# Minibinder substitutions against UPF0235 protein BJ993_003877

The binder covers a surface of strands and loops on UPF0235 protein BJ993_003877, from Nocardioidaceae. This surface combines a cluster of basic side chains with exposed prolines, a few glutamates and accessible loop backbone. The binder is a minibinder of 94 residues with three helices. All structures and binding effects described here are computed, not measured.

Target sequence: MEIEPDQPWWRPEQGSTTTWLLSVRVQPGASRTGVAGPTGPEGAELKVRLASPPVDGRANEELVRWLARELGVPRSAVTLVRGQTSRSKQLRIDTTNRRS

Starting binder sequence: SGLPDEAYREKRARYARIGVTPDLLARYDELNRRQAAFFAEQSRRVRSGEFDRDDYQRQGEALDREFDELYRGMGPYVRRHREREAAARAARRQ

The two are predicted to dock like this:
């Protein structure tokens, strides 16, 4: 997975050159974690299926861990900033220490 | 249970501000209530050992098809608002 500024689910955080906001819509309880394409009005959210049970907190932990791995950043660089109990989530990604 | 969280409230308010119709907003609210109830019940089934993944996936896919239909209906309002914002930004630079 790459940060692609021309995709509507990526947006640079105002006042930063290294921090991005990612908008996702999650579906827990899948057989495997992966991207499922655009969703939301005008495709503004990235649908992500999660291989975690449909219980609160478990989906969030799986999402953060999976994103950190896919983006090549430390887990601490991925922060869930909105949507703790919602399928629609916003995450802040700090790319300062991004690998590869 | 089934009540919206802060992210839902923020998105709902934004859709209303950009002119998404009352009928579409009512549908959005209804689908969010049904979704919350669906996940609450499925979480209960996981904890009680009654979770059926195939049934869960069928119901979840059906719900997502309804959301996708709603999103298609909202699309023109979101696009028009985005276009108006871009025009306003260009005008301010002059």
């Amino acid at each position: 997975m790459e940060i692609e500024p021309d995709q509507p689910w990526w947006r640079p955080e105002q006042g930063s050159t290294t921090t991005w906001l990612l908008s996702v819509r999650v579906q827990p309880g899948a057989s495997r974690t992966g991207v499922a394409g655009p969703t939301g009005p005008e495709g503004a959210e990235l649908k992500v299926r999660l291989a975690s049970p449909p219980v609160d907190g478990r989906a969030n932990e799986e999402l953060v861990r999976w994103l950190a791995r896919e983006l090549g950043v430390p887990r601490s660089a991925v922060t869930l900033v909105r949507g703790q109990t919602s399928r629609s989530k916003q995450l802040r990604i700090d790319t300062t220490n991004r690998r590869s | 249970s089934g009540l919206p969280d802060e992210a839902y409230r923020e998105k709902r308010a934004r859709y209303a501000r950009i002119g998404v119709t009352p009928d579409l907003l009512a549908r959005y609210d209804e689908l969010n209530r049904r979704q919350a109830a669906f996940f609450a019940e499925q979480s209960r089934r996981v904890r009680s050992g009654e979770f059926d993944r195939d049934d869960y996936q069928r119901q979840g896919e059906a719900l997502d098809r309804e959301f996708d239909e709603l999103y298609r209906g909202m699309g023109p309002y979101v696009r028009r608002h985005r276009e108006r914002e871009a025009a306003a930004r260009a005008a301010r630079r002059q």

At the start, binder D64 pairs with the basic cluster of target R25, K47 and R87. Binder F39 and Y56 rest on target P28 and P54, while binder Y15, Y71, M74 and V78 gather around target P41. Each variant is made from and compared with the reference, meaning the best design so far.

Variant 1. E6D with H81D is predicted to be beneficial, and both substitutions enter the reference. In helix 1, binder E6 only grazes target R82, whereas D6 also brushes target G83 and Q84. Binder position 81 has no lasting contact in either form. Binder D68 loses its hydrogen bond to target T39, and binder R82 its salt bridge to target E42, so the contacts do not explain the gain.

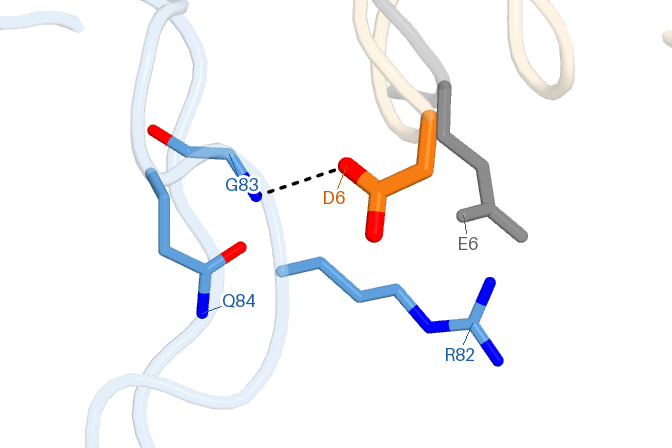
E6D beside target R82, G83 and Q84, with the old side chain in gray, the new one in orange and target residues in blue. Dashes in these pictures mark polar contacts in a single prediction; only those that persist from model to model count as bonds in the text.

Variant 2. With Y15L, predicted binding is far weaker. Both side chains lie against target P41, but with leucine, binder E10, K11 and F39 lose their packing on target R82, S88 and P54, respectively. New polar contacts elsewhere do not compensate. A flat aromatic ring often stacks well on proline, and here it may also help position the binder.

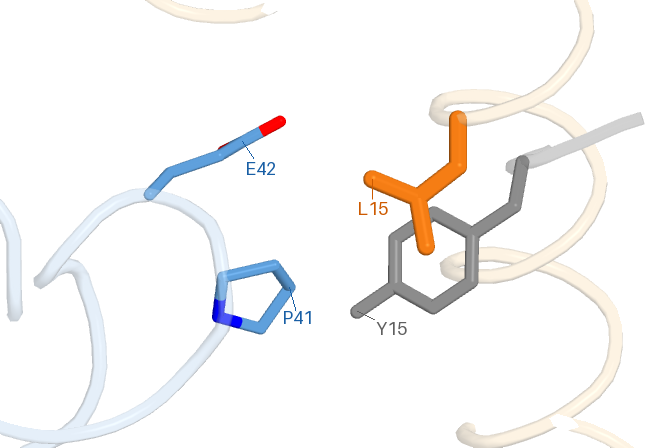
Y15L with target P41 and E42.

Variant 3. The pair Q35W and G75Y is inferior by the score. Binder Q35 hydrogen-bonds to target R25 and R87, whereas W35 simply leans on target P28 and R87. Binder Y75 adds contact with target P41. Nearby, binder F39 leaves target R87 and binder Y56 loses its bond to the target P28 backbone. Crowding by tryptophan is plausible, although neither substitution is tested alone.

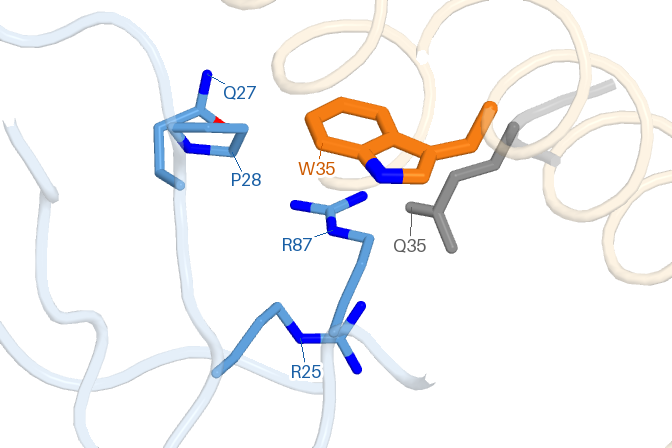
Q35W among target R25, Q27, P28 and R87.

Variant 4. The design carrying F67I and V78I is expected to be a much weaker binder. Binder F67 lies against target R25, which I67 scarcely reaches. Binder I78 keeps the valine's contacts with target P41 and E42, but binder Y15 comes off that proline. The cost could arise from losing the ring at 67, adding bulk at 78, or both.

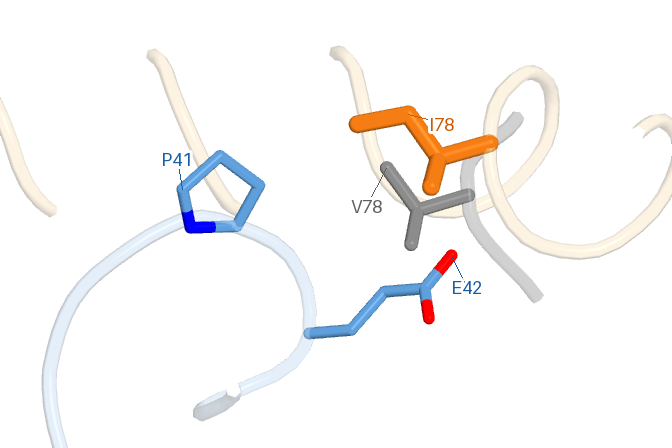
V78I next to target P41 and E42.

Variant 5. P4L with G60L has a positive predicted effect, and both are carried forward. Binder position 4 stays clear of the target. In helix 3, binder G60 makes no lasting contact, while L60 lightly meets target Q27, P28 and R87. Leucine may fill a gap and steady the helix better than glycine, though its share of the gain is not isolated.

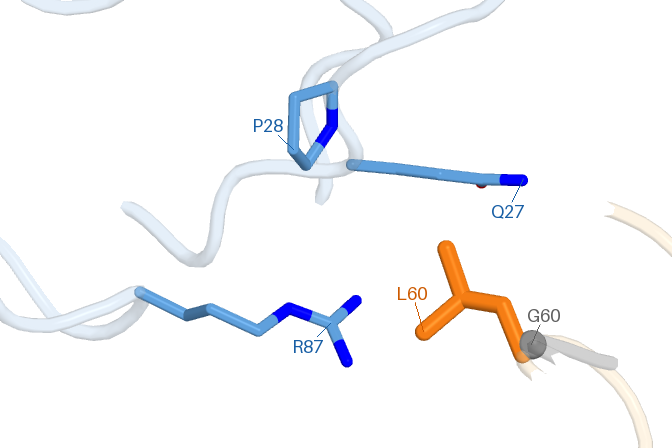
G60L with target Q27, P28 and R87.

Variant 6. F67N with R79V is predicted to be deleterious. Binder position 67 has only marginal contact with target R25, in this reference and in the variant. Binder R79 lies against target E42 and forms a salt bridge with it, and the short, uncharged valine does neither. That lost charge pair is the more visible candidate for the decline.

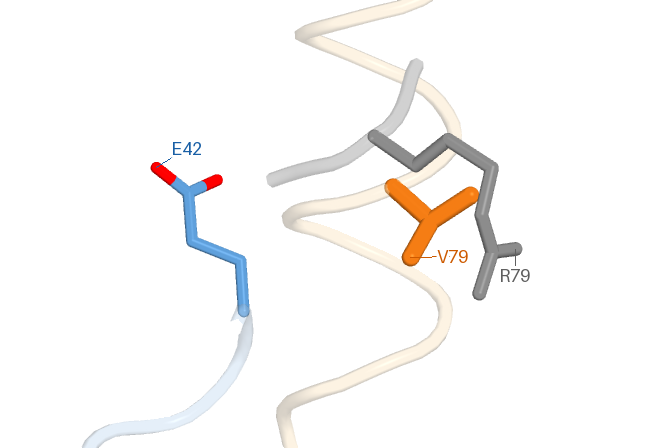
R79V near target E42.

Variant 7. Predicted binding is weaker with D64E and M74F. Binder E64 retains the salt bridges to target R25, K47 and R87, and binder F74 still meets target P41. Farther away, binder D5 loses hydrogen bonds to the backbone of target T85 and S86. The larger side chains may shift how the binder sits, but their own contacts do not explain the result.

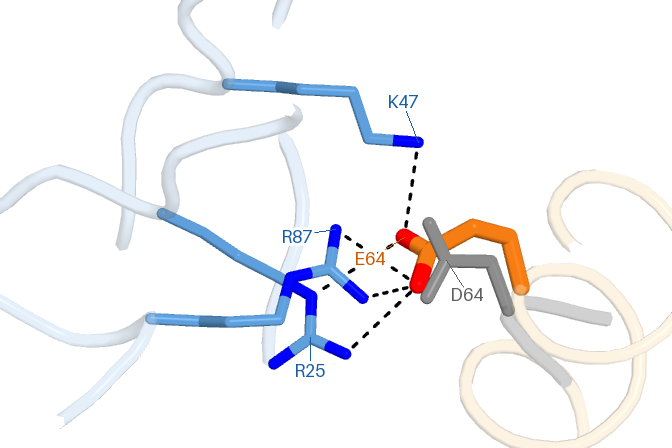
D64E facing target R25, K47 and R87.

Variant 8. Y71D is predicted to be neutral, so the reference stands. Binder D71 keeps the tyrosine's contact with target G40 and P41 but lacks its hydrogen bond to target R25. Neither the ring nor that bond appears essential, although contacts gained and lost along binder helix 1 complicate the comparison.

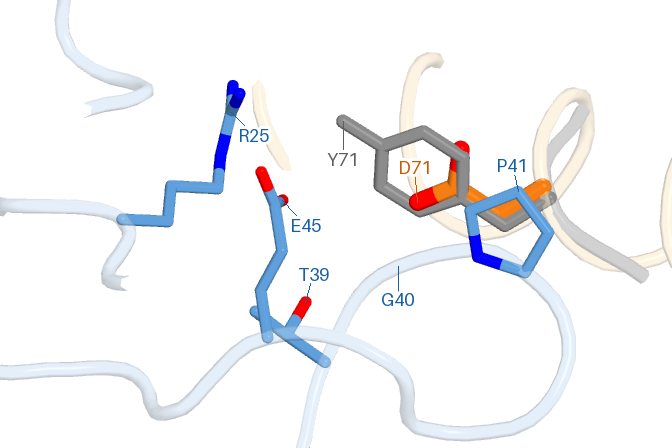
Y71D with target R25, T39, G40, P41 and E45.

Variant 9. K11D with R53M leaves predicted binding about the same and is not kept. Reversing the charge at binder position 11 exchanges a salt bridge to target E45, plus contact with target S88, for a salt bridge to target R82. One charge pair may stand in for the other. Binder R53 only skims target G29, A30 and S31 in this reference, so methionine has little to lose.

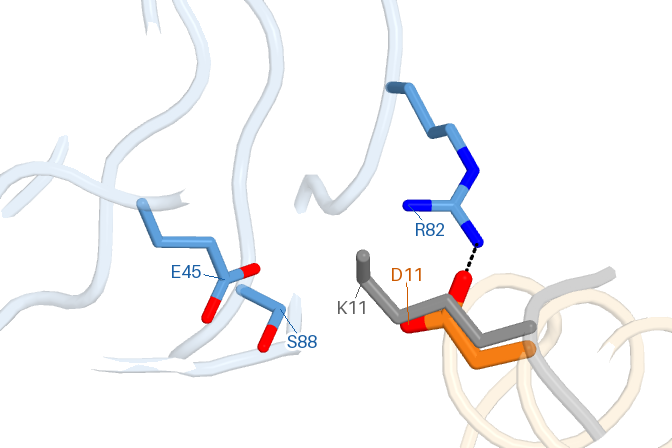
K11D among target E45, R82 and S88.

Variant 10. The predicted effect of R47K with Y71R is strongly negative. Binder position 47 has no persistent contact before or after. Binder R71 still covers target G40 and P41, but it places a positive charge beside target R25, where tyrosine makes a hydrogen bond. Binder M74 also leaves target P41. Since aspartate is tolerated at 71, charge repulsion is a likely contributor.

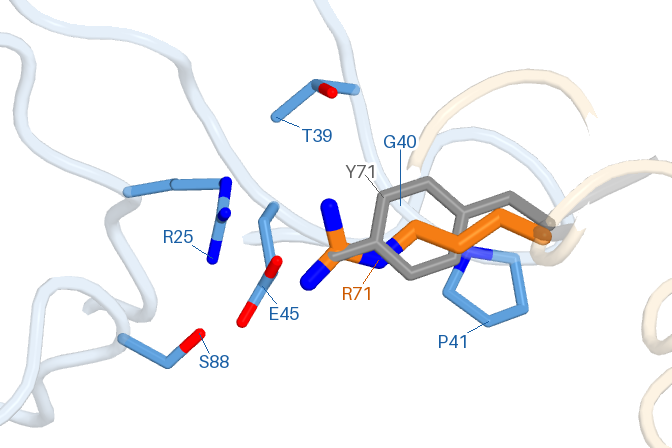
Y71R with target R25, T39, G40, P41, E45 and S88.

Variant 11. D5N with Q57H is level with the reference by the score and is not adopted. Binder D5 hydrogen-bonds to target T85 and S86, whereas N5 is only loosely in touch with them. Binder H57 turns a faint contact into a hydrogen bond to the target G29 backbone, and binder D68 bonds to target T39. The gains and losses may cancel.

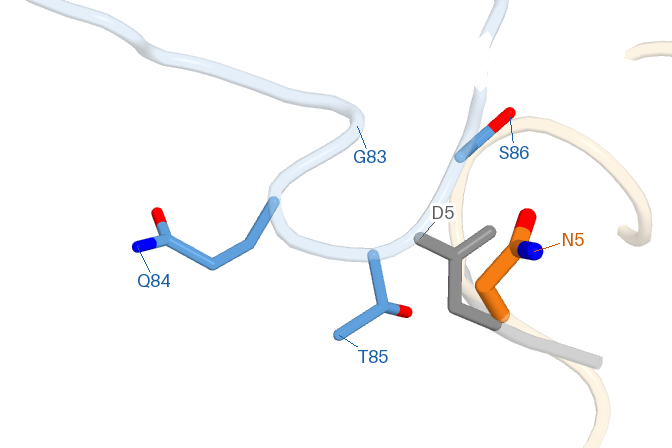
D5N along target G83, Q84, T85 and S86.

Variant 12. Q42N with R53L has no clear predicted effect, and the reference is retained. Binder position 42 does not engage the target in either form. Binder L53 keeps just a glancing contact with target G29. As with methionine in variant 9, removing the charge at this position seems to cost little.

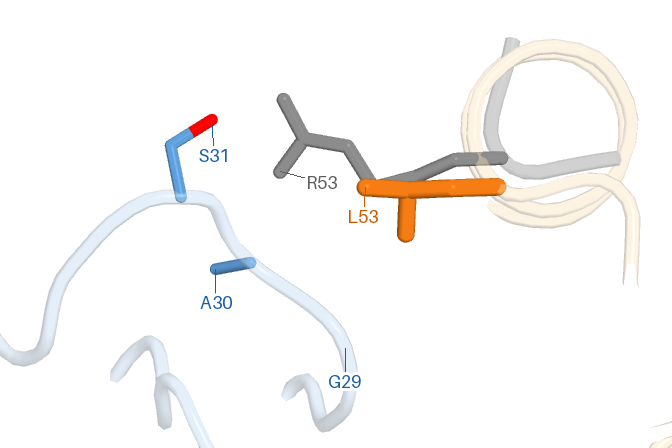
R53L beside target G29, A30 and S31.

Variant 13. Y71F with R79S is expected to give a weaker binder. Binder F71 rests on target R25, G40 and P41 without the tyrosine's hydrogen bond. Binder S79 replaces the salt bridge and packing against target E42 with a backbone hydrogen bond. Variant 8 tolerates losing the bond at 71, and variant 6 also declines without binder R79, so suspicion falls on position 79.

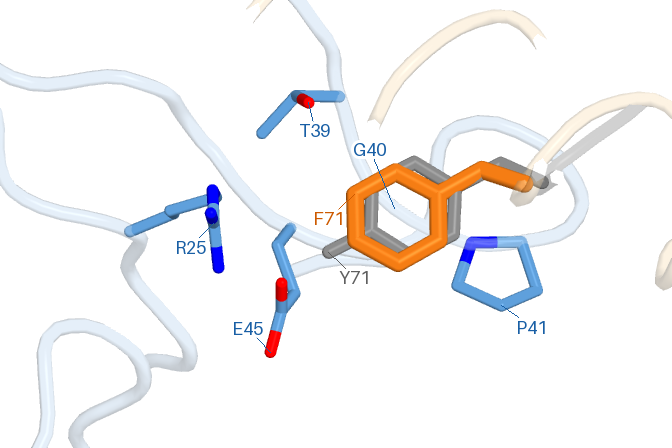
Y71F near target R25, T39, G40, P41 and E45.

Variant 14. A7L with F67I is predicted to be neutral, and neither is carried forward. Binder L7 settles against target R82, G83, S86 and S88, which alanine hardly reaches, but neighboring binder D5 loses backbone bonds to that loop. Binder I67 remains at the fringe of target R25 and also nears target R87. F67I is thus tolerable here, which hints at V78I as the problem in variant 4, although the reference differs and L7 could mask a cost.

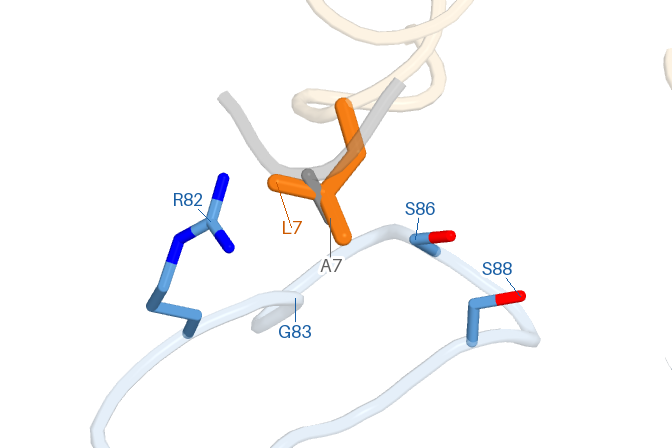
A7L with target R82, G83, S86 and S88.

Variant 15. With Y71S, predicted binding is essentially unchanged, and tyrosine stays in the reference. Binder S71 maintains contact with target G40 and P41 while giving up the hydrogen bond to target R25. Binder D6 gains contacts with target R82 and G83, as in variant 8. A small polar side chain again appears sufficient at 71.

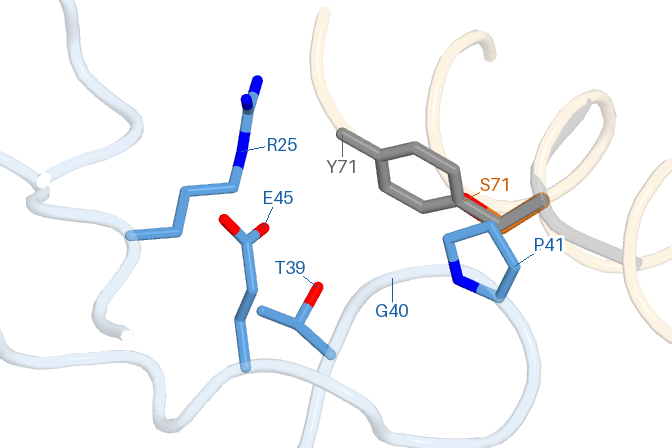
Y71S alongside target R25, T39, G40, P41 and E45.

Variant 16. By the score, Y15F with R82Q is inferior. Binder F15 still lies on target P41, but binder K11 loses contact with target S88, as it does with Y15L. Binder position 82 goes from faint contacts with target P8, P41, E42 and A44 to E42 alone. The tyrosine hydroxyl may matter, or the positive charge near target E42, and this variant cannot separate them.

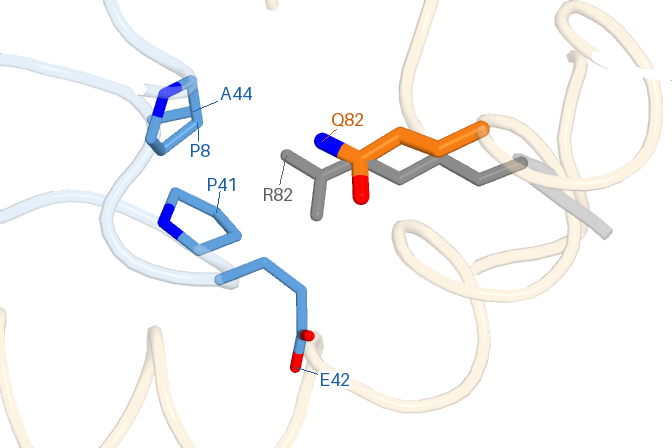
Binder R82Q with target P8, P41, E42 and A44.

Variant 17. F67W with Y71W is expected to bind about as well as the reference, which remains in place. Both tryptophans press against target R25, and binder W71 also covers target G40 and P41. However, target R25 loses its hydrogen bond from binder position 71 and its salt bridge with binder D64, and binder M74 leaves target P41. The added aromatic contact may just offset these losses.

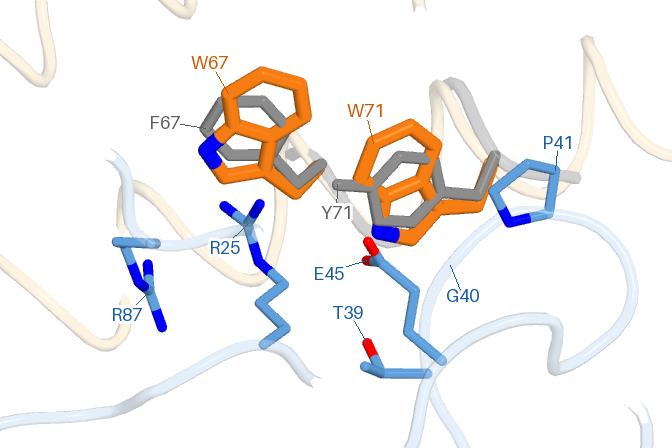
Y71W and F67W with target R25, T39, G40, P41, E45 and R87.

Variant 18. Predicted binding is stronger with Q35S, which joins the reference. Binder S35 gives up the glutamine's hydrogen bonds to target R25 and R87 and only brushes R87. Meanwhile, binder D5 gains a hydrogen bond to target S86, and binder D6 engages target R82 and the G83 backbone. A smaller side chain may let the binder settle more comfortably, consistent with the decline in the variant containing W35.

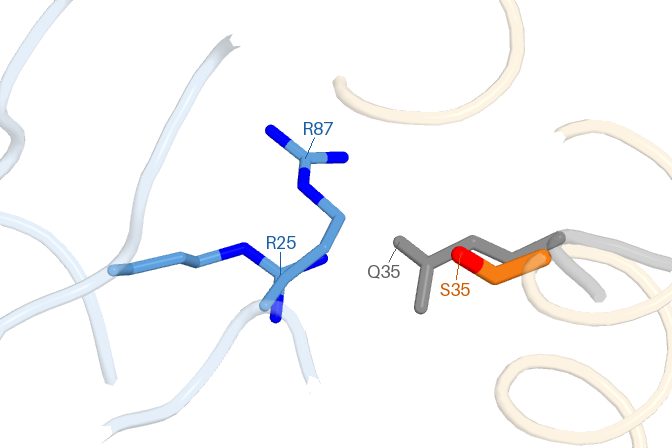
Q35S beside target R25 and R87.

Variant 19. Y56N with F67K is predicted to be highly deleterious. Binder N56 hydrogen-bonds to the backbone of target P28 and G29 but lacks the tyrosine's ring contact with target P28 and P54. Binder K67 replaces packing against target R25 with a positive charge near target R25 and R87. Binder D5 also loses backbone bonds to target Q84 and T85. Uncovered prolines and charge repulsion could both contribute.

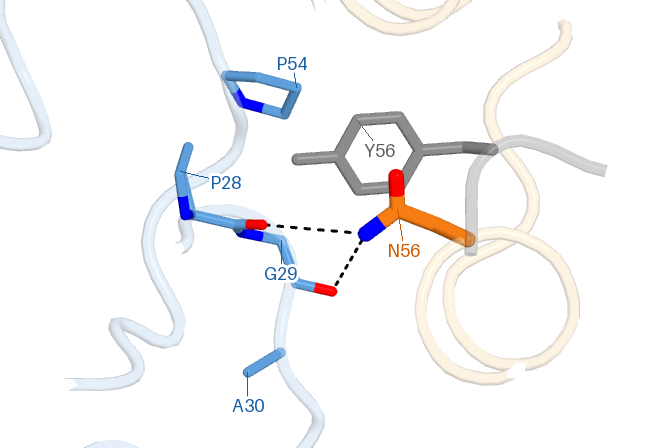
Y56N with target P28, G29, A30 and P54.

The best design overall is variant 18, which carries P4L, E6D, Q35S, G60L and H81D. It is far superior to the starting design by the score, and its interface is predicted with confidence.

Final binder sequence: SGLLDDAYREKRARYARIGVTPDLLARYDELNRRSAAFFAEQSRRVRSGEFDRDDYQRQLEALDREFDELYRGMGPYVRRDREREAAARAARRQ

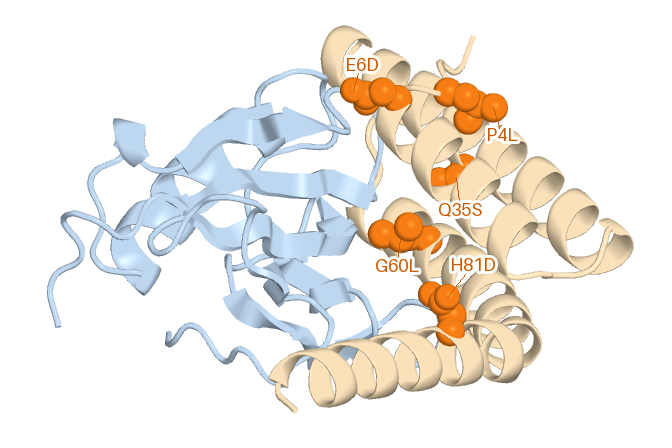
The whole final complex, with the target in pale blue, the binder in pale orange and the side chains that differ from the start as orange spheres.

At the basic cluster of target R25, K47 and R87, the predictions favor aspartate at binder position 64 and a small side chain at 35. Q35S is the only substitution shown to improve the prediction on its own. Beside this cluster, the favored design covers target Q27, P28, P54 and V55 with the aromatic and aliphatic side chains of binder F39, V46, F51, Y56 and L60. The first three are never varied, so their role is inferred from contacts alone.

Around target P41 and E42, the predictions favor binder tyrosine at 15, retention of M74 and V78, and arginine at 79 and possibly 82. Along target R82 to S86, the favored design uses binder D5 and D6, short acidic residues that hydrogen-bond to the loop backbone. Binder position 53 accepts uncharged replacements, and 71 accepts small polar or acidic ones.

The predictions argue against leucine at binder position 15. With less certainty, because the evidence comes from paired substitutions, they also argue against positive charge at 67 or 71 near the target's arginines, extra bulk at 35, 64, 74 or 78, and loss of the ring at 56 or the salt bridge at 79.